How does a protein grip a surface where opposite charges sit side by side? The site here, on a glutaredoxin family protein from Gammaproteobacteria, mixed arginines and aspartates with a cysteine-bearing loop and a few hydrophobic side chains. A charge that suited one neighbour could repel the next.

The target's sequence: MSLQFSLYTRSRCGLCDLLHEDLLSLCRGRDVQVVSIDIDRDPALVQRYGLRVPVLVCEGRVICEGRLDREAVRAVLDRAAGRAEVN

The starting binder, a nanobody: QVQLVESGGGLVQPGGSLRLSCAASGFSLSSSRVNWYRQVPGQGLEWVTSIYTGYPPEYADSVKGRFTVSRDNPKSTVSLQMNSLKPEDTGVYYCMAISHSYGGVPHWGQGTQVTVSS

A model of the two together, with the target as the first chain:
């Protein structure tokens, strides 16, 4: 089953755009999905993430906030690749 | 003291128009993001539109083409022009502003009632 990253973001946000671009670059060639979630479309998400965006979540855990943590993301990607080999 | 006040709500027949206003005091809307939400009976809050200076407005699909959001920075107001109103547009409309001056904390108005009924 494909790994999914959820990126809590908002439009017209420079930090959000930078994290998204860096994440896509790091995930290039990997069997993963990156789903962007615009928090402004859901007031509950504004309350939860509004002061924190961008927030990167995978498998129910926050991987990083604000700026991409390349090592944390690589660890998640490598773990998922190992799972796929064990099938 | 940061304050947002909505106005312009009322009762209107289907197909009619209303113009809502969101007036800010204690901070500038010129660098703020302003969202409109509505509380529809029997449902949670739903996003209607967003406006941020220097960028095109964004609209929910359900209101696109019927609603127009605009800002008047000298008056520190944001307006929501609602045309071709339908009964499903009935609800309490809230504006919410996010201002960098207050650390990005959302500030909400108290809401204005819109009722679309024959």
């Amino acid at each position: 089953m494909s790994l999914q990253f959820s990126l809590y973001t908002r439009s017209r946000c420079g930090l959000c755009d930078l994290l998204h671009e860096d994440l896509l670059s790091l995930c290039r060639g990997r069997d993963v999905q990156v789903v962007s979630i615009d928090i402004d479309r859901d007031p509950a998400l504004v309350q939860r993430y509004g002061l924190r965006v961008p927030v990167l979540v995978c498998e129910g855990r926050v991987i990083c906030e604000g700026r991409l943590d390349r090592e944390a993301v690589r660890a998640v990607l490598d773990r998922a690749a190992g799972r796929a080999e064990v099938n | 003291q940061v304050q947002l006040v909505e106005s312009g709500g009322g009762l209107v027949q289907p197909g009619g128009s209303l113009r809502l206003s969101c007036a800010a005091s204690g901070f500038s809307l010129s660098s703020s993001r302003v969202n409109w939400y509505r509380q529809v009976p029997g449902q949670g809050l739903e996003w209607v539109t967003s406006i941020y200076t220097g960028y095109p407005p964004e609209y929910a699909d359900s209101v696109k083409g019927r609603f127009t959001v605009s800002r008047d920075n000298p008056k520190s107001t944001v307006s929501l022009q609602m045309n071709s109103l339908k009964p499903e547009d009935t609800g309490v409309y809230y504006c919410m502003a996010i201002s960098h001056s207050y650390g990005g904390v959302p500030h909400w108005g108290q809401g204005t009632q819109v009722t679309v009924s024959s």

Structures and outcomes alike came from a prediction model, and no assay was run. Numbering is sequential along each chain, with no antibody scheme. Each step made substitutions in the reference, the best binder up to that point.

## Step 1: Y55F, G103S, G104F

The binder's Y55, in CDR2, lay against the target's R12, while G103 and G104, in CDR3, grazed the target's L51. With Y55F, G103S and G104F, predicted binding went down. The model could not place this variant reliably, so the loss of a hydroxyl could not be separated from the loss of flexible glycines.

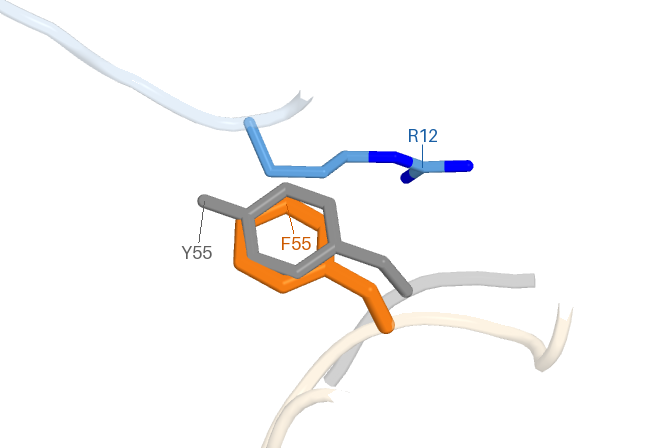
Y55F beside the target's R12, with the old side chain gray, the new one orange and target residues blue. Here and below, any dashes link polar atoms that lie close in one sampled model; a bond that most other predictions lack is treated as absent in the text.

## Step 2: R33L, Y55G, I98R

R33, in CDR1, formed a salt bridge with the target's D40 and hydrogen-bonded to its S11, although it lay against the like-charged R10. Y55 rested on the target's R12, and I98, in CDR3, brushed its R10 and D40. R33L, Y55G and I98R yielded a looser predicted binder. No dependable pose emerged, but leucine cannot supply arginine's polar bonds, which may have contributed.

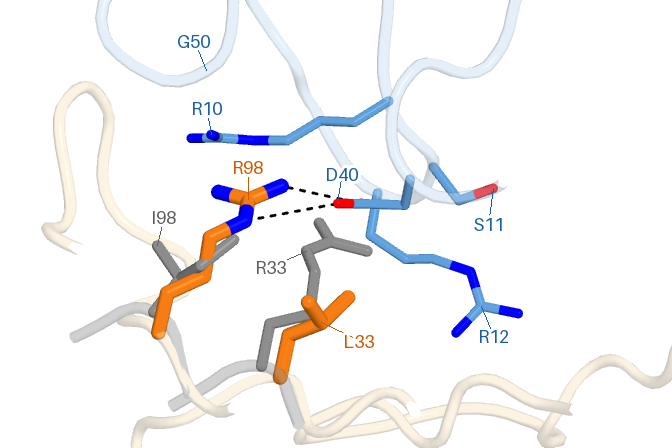
R33L and I98R near the target's R10, S11 and D40.

## Step 3: Y55R, P56A, G104A

Y55 leaned on the target's R12, P56 just reached it, and G104 skimmed the target's L51. The binder bearing Y55R, P56A and G104A was predicted to engage far less tightly than the reference. Its placement was uncertain, so repulsion between the new arginine and the target's R12 remained a guess.

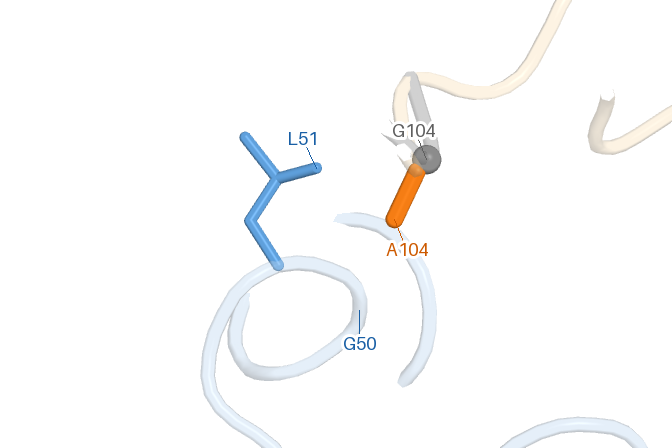
G104A, laid onto the earlier pose, near the target's G50 and L51.

## Step 4: R33Y, I98V, V105I

R33 linked the target's S11 and D40, I98 lay at the edge of contact, and V105 rested on the target's L51. R33Y, I98V and V105I greatly destabilized the modelled complex. No trustworthy structure resulted. Two substitutions were conservative, making the lost charge at 33 the natural suspect, though it was not isolated.

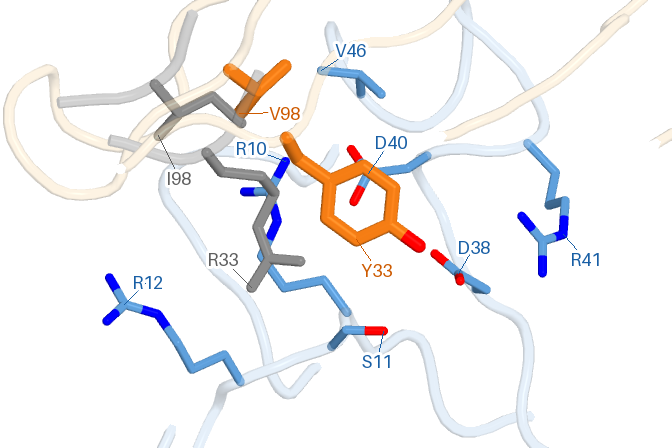
R33Y and I98V near the target's R10, S11, D38 and D40.

## Step 5: Y55I, I98L, G103Y

Y55 met the target's R12, I98 grazed its R10 and D40, and G103 grazed its L51. For Y55I, I98L and G103Y, the model expected binding to fall. The pose was unresolved, leaving no contacts to explain why.

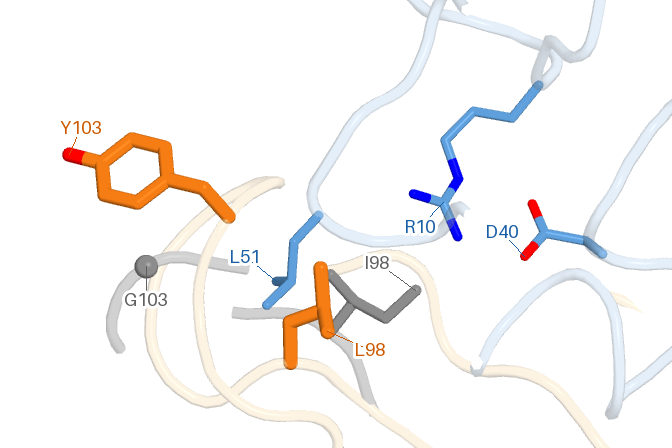
G103Y and I98L, laid onto the earlier pose, near the target's R10, D40 and L51.

## Step 6: R33E, Y55W, G104R

R33 paired with the target's D40, Y55 covered its R12, and G104 just reached its L51. With R33E, Y55W and G104R introduced, predicted affinity fell sharply. Again the binder could not be placed with confidence. Glutamate at 33 would have faced an aspartate, plausibly turning attraction into repulsion.

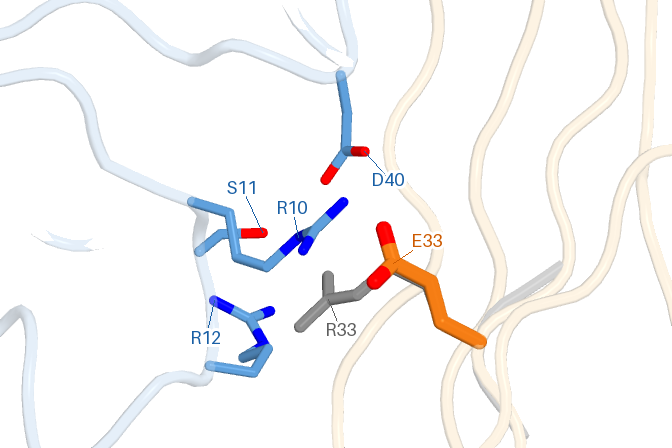
R33E, laid onto the earlier pose, near the target's R10, S11 and D40.

## Step 7: S32D, Y52E

S32, in CDR1, had no lasting contact, and Y52, in CDR2, lay against the target's R12. With S32D and Y52E, predicted binding went up, and this variant became the reference.

The pose shifted. E52 hydrogen-bonded to the target's S11, D32 brushed its R12, and the binder's I98 and H100 settled against the target's R10 and R12, respectively. R33 left the target's R10 and gained a salt bridge with its D38. The added acids probably suited this arginine-rich loop, and the shift may also have relieved repulsion.

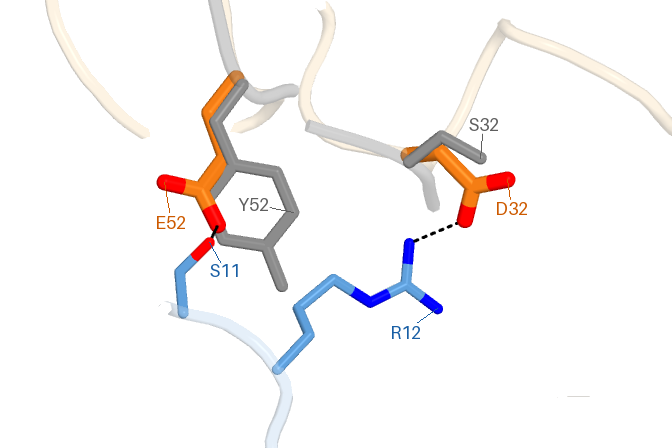
Y52E and S32D by the target's S11 and R12, with the old binder laid onto the new pose.

## Step 8: S31R, I98V, H100G

S31, in CDR1, had a backbone hydrogen bond to the target's R12, while I98 lay on the target's R10 and H100 on its R12. S31R, I98V and H100G yielded a tighter predicted binder, and all were carried forward. V98 stayed on the target's R10, R31 only grazed its R12, and G100 made no lasting contact. These contacts did not explain the gain.

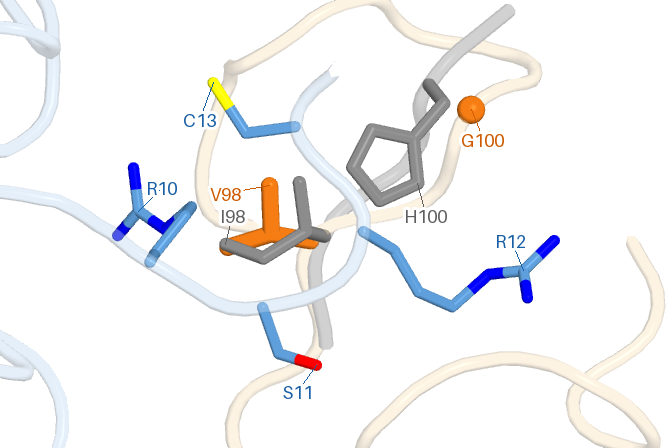
I98V and H100G near the target's R10 and R12.

## Step 9: G100E, Y102L, P106Q

In CDR3, G100 and Y102 had no steady contacts, and P106 rested on the target's L51. The binder bearing G100E, Y102L and P106Q was predicted to engage more tightly, and it became the reference.

E100 lay against the target's R12, Q106 hydrogen-bonded to its R10, and L102 packed against its L15. Backbone-to-backbone hydrogen bonds joined S101 to the target's R12 and G14, and L102 to its G14 and L15. G104 also bonded to the target's R10. The binder's R33 lost the target's D40, and M96 lost its V46, but the closer fit of CDR3 apparently outweighed that.

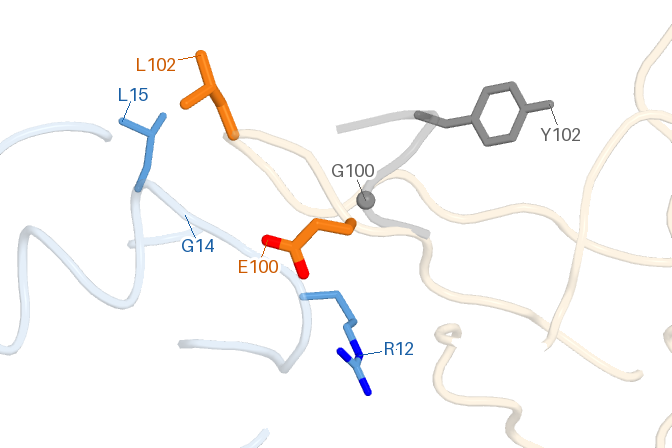
Y102L and G100E by the target's R12, G14 and L15, with the old binder laid onto the new pose.

## Step 10: N35R, V98I, G104A

N35, in CDR1, skimmed the target's D40, V98 nestled against its R10 and R12, and G104 had a backbone hydrogen bond to its R10. N35R, V98I and G104A greatly destabilized the predicted complex. Every side chain grew, so crowding was plausible, but there was no reliable pose to confirm it.

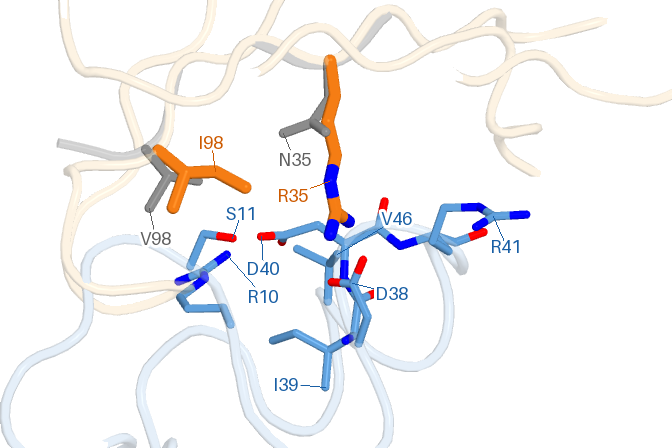
N35R and V98I, laid onto the earlier pose, near the target's R10, D38 and D40.

## Step 11: R31S, T53E, S101G

In this reference, R31 and S101 both had backbone hydrogen bonds to the target's R12, S101 also bonded to its G14, and T53, in CDR2, brushed R12. For R31S, T53E and S101G, the model expected binding to hold, and the reference stayed. S31 and G101 kept those bonds, presumably because they needed no particular side chain. E53 found no partner, and G104 lost its bond to the target's R10.

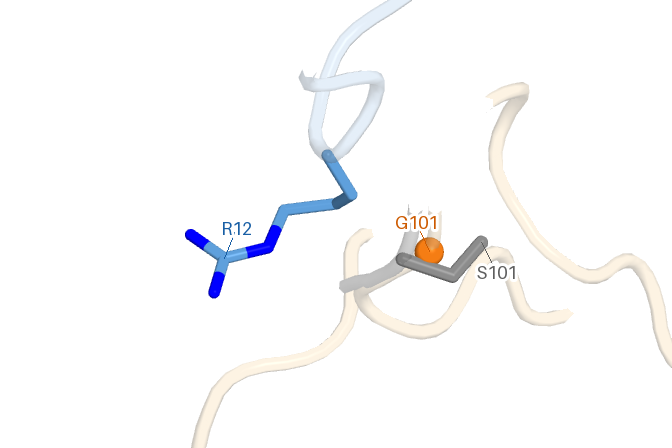
S101G beside the target's R12.

## Step 12: R31S, S99E

R31 had its backbone bond to the target's R12, which S99 only grazed. With R31S and S99E introduced, predicted affinity held about steady, and neither was kept. S31 preserved the bond, E99 stayed peripheral, and R33 regained the target's D40. An acid merely close to the target's arginine seemed to add little.

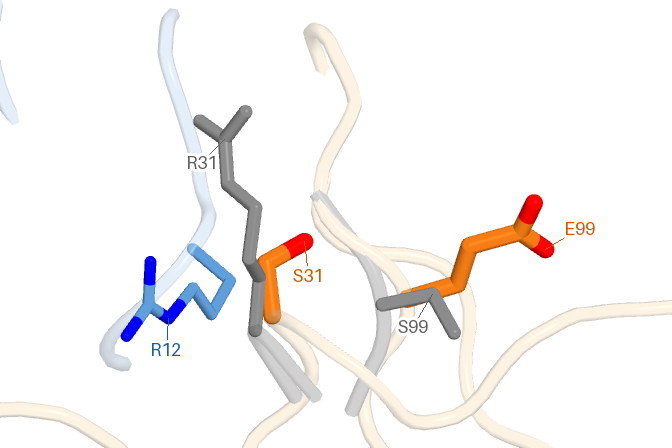
R31S and S99E near the target's R12.

## Step 13: E52R, L102Y, Q106P

E52 bonded to the target's S11 and by now formed a salt bridge with its R12. L102 held the target's G14 and L15, and Q106 its R10. With E52R, L102Y and Q106P, predicted binding dropped steeply.

The pose shifted, and R33 left the target's D38 to sit by its R10 again. R52 bonded to the backbone of the target's R12, Y102 lost contact, and P106 moved onto the target's V46. Charge reversal and the loosened CDR3 probably shared the cost.

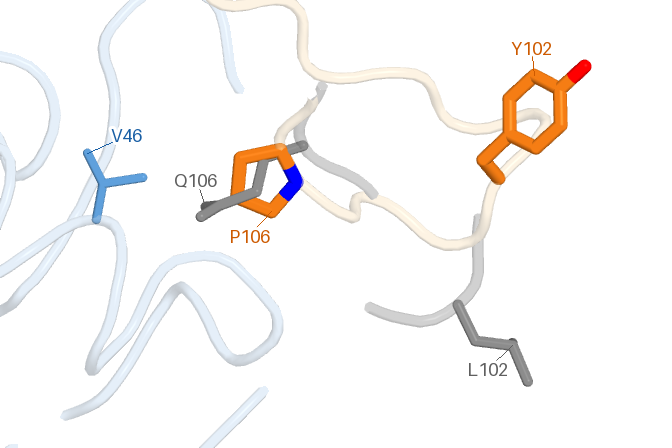
L102Y and Q106P with the target's V46, the old binder laid onto the new pose.

## Step 14: T53E, Y55K

T53 brushed the target's R12, and Y55 no longer had a steady contact. T53E and Y55K yielded a binder predicted to be about equivalent to the reference, which stood. E53 just reached the target's R12, and K55 its S11. In this pose, both positions seemed too peripheral to matter much.

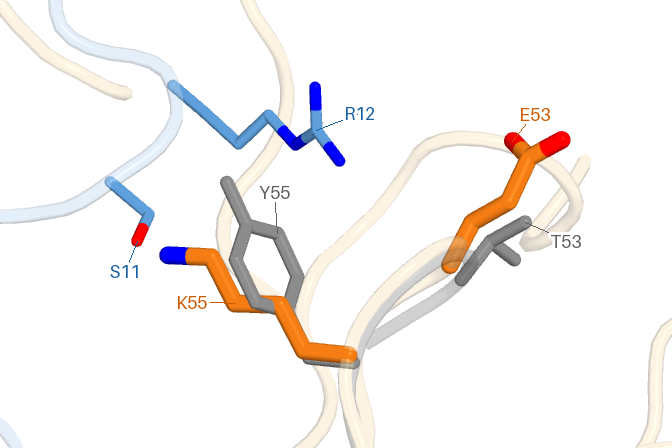
T53E and Y55K near the target's S11 and R12.

## Step 15: R33L, S101A, L102N

R33 paired with the target's D38, while S101 and L102 bonded along the backbone of its R12, G14 and L15. The binder bearing R33L, S101A and L102N was predicted to engage far less tightly. L33 rested on the target's D40, with no charge to offer, and A101 and N102 came away. Losing both the salt bridge and the backbone pairing likely explained the fall.

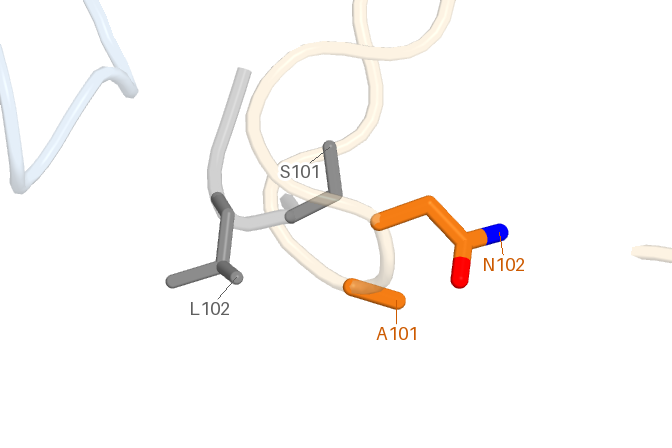
L102N and S101A, with the old binder laid onto the new pose and no target residue close enough to draw.

## Step 16: T53E, S101G

T53 skimmed the target's R12, and S101 paired with the backbone of its R12 and G14. T53E and S101G left the modelled complex about as stable, and the reference remained. G101 kept the pairing, E53 had no steady contact, and G104 again released the target's R10. That bond, like the serine side chain, appeared dispensable.

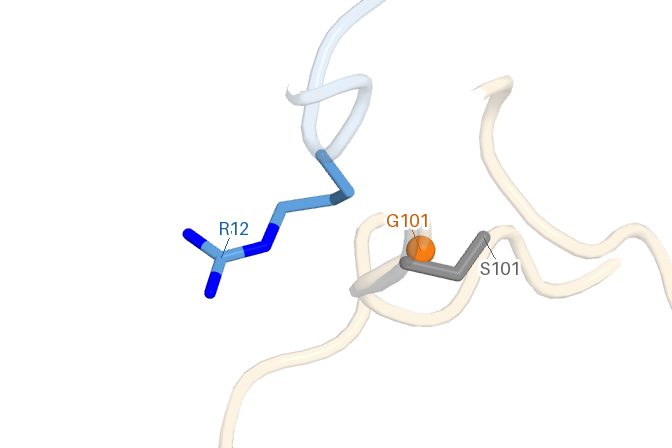
S101G next to the target's R12.

## Step 17: L102F, G104F

L102 held the target's G14 and L15, and G104 bonded to its R10. For L102F and G104F, the model expected binding to fall. F104 found the target's C13 and R33 regained its D40, but F102 lost contact and S101's backbone bonds vanished. The rings probably kept CDR3 from lying close against the target.

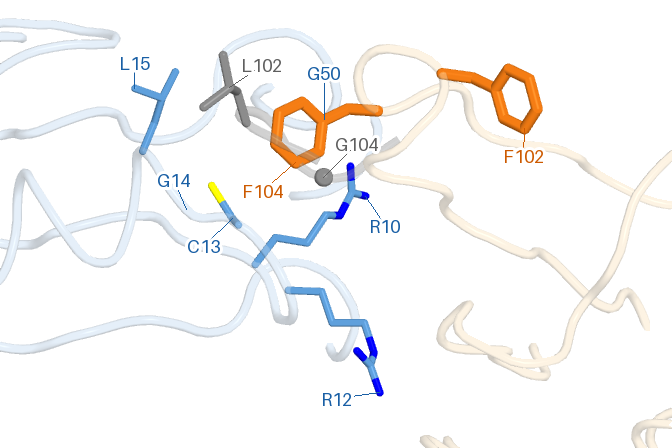
G104F and L102F with the target's R10, C13, G14 and L15.

## Step 18: E52Y, V98Y

E52 engaged the target's S11 and R12, and V98 sat against its R10 and R12. With E52Y and V98Y introduced, predicted affinity fell sharply. Y52 lay on the target's S11 and R12 without a salt bridge, and Y98 touched only its R10. S101 and L102, though unchanged, lost backbone bonds, suggesting that the missing charge or added bulk had unseated CDR3.

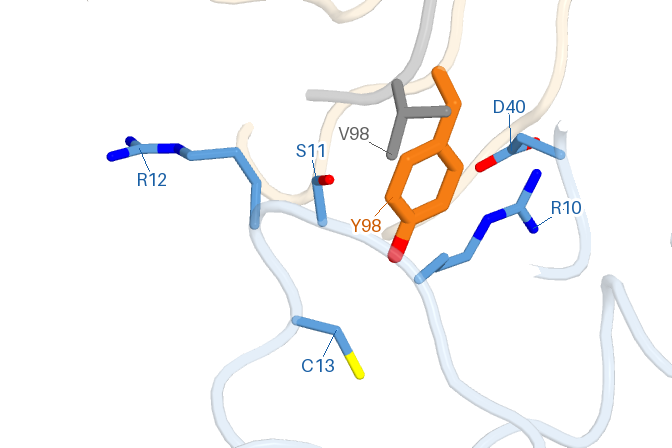
V98Y near the target's R10, R12 and C13.

## Step 19: L102Y, G104L, Q106P

L102 gripped the target's G14 and L15, while G104 and Q106 both bonded to its R10. With L102Y, G104L and Q106P, predicted binding went down. L104 met the target's C13 and P106 its G50 and L51, but Y102 came away and S101 lost its backbone bonds. Hydrophobic contacts elsewhere seemingly could not replace that pairing.

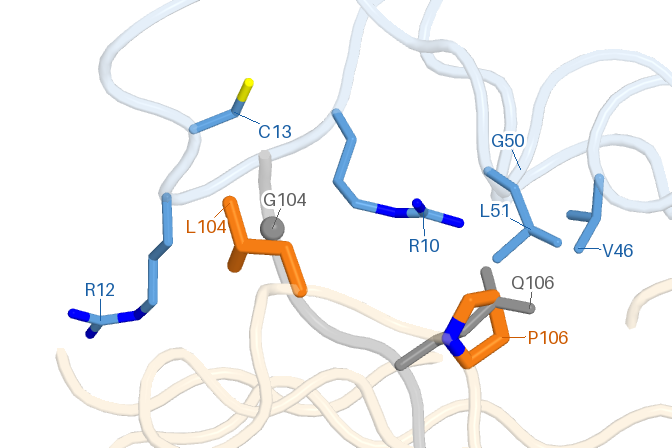
Q106P and G104L near the target's R10, C13, G50 and L51.

## What this target wants

The best design came from step 9 and carried S31R, S32D, Y52E, I98V, H100E, Y102L and P106Q. It was predicted to bind far better than the start, with moderate confidence in its interface.

Its sequence: QVQLVESGGGLVQPGGSLRLSCAASGFSLSRDRVNWYRQVPGQGLEWVTSIETGYPPEYADSVKGRFTVSRDNPKSTVSLQMNSLKPEDTGVYYCMAVSESLGGVQHWGQGTQVTVSS

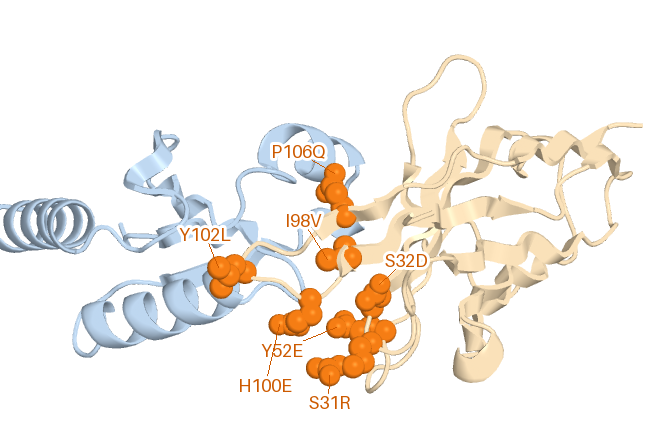
The whole final complex, target pale blue and binder pale orange, with side chains that differ from the start as orange spheres.

Because substitutions came in groups, individual roles remained inferences. The predictions favored complementary charges: glutamate at binder position 52 for the target's S11 and R12, arginine at 33 for its D38, and the unchanged E58 for its R41. The framework's Y37, L45 and W47 stayed against the target's D40, R41 and P43.

They also favored CDR3 backbone pairing with the target's R12, G14 and L15. That went with valine at 98, glutamate at 100, serine or glycine at 101, leucine at 102, glycine at 104, and glutamine at 106 to reach the target's R10. Positions 31, 53, 55 and 99 tolerated the changes tried in this pose.

The predictions argued against removing or reversing the charge at 33 or 52, adding bulk at 98 or 104, and putting aromatic or polar residues at 102. Above all, they favored keeping the CDR3 backbone close against the target.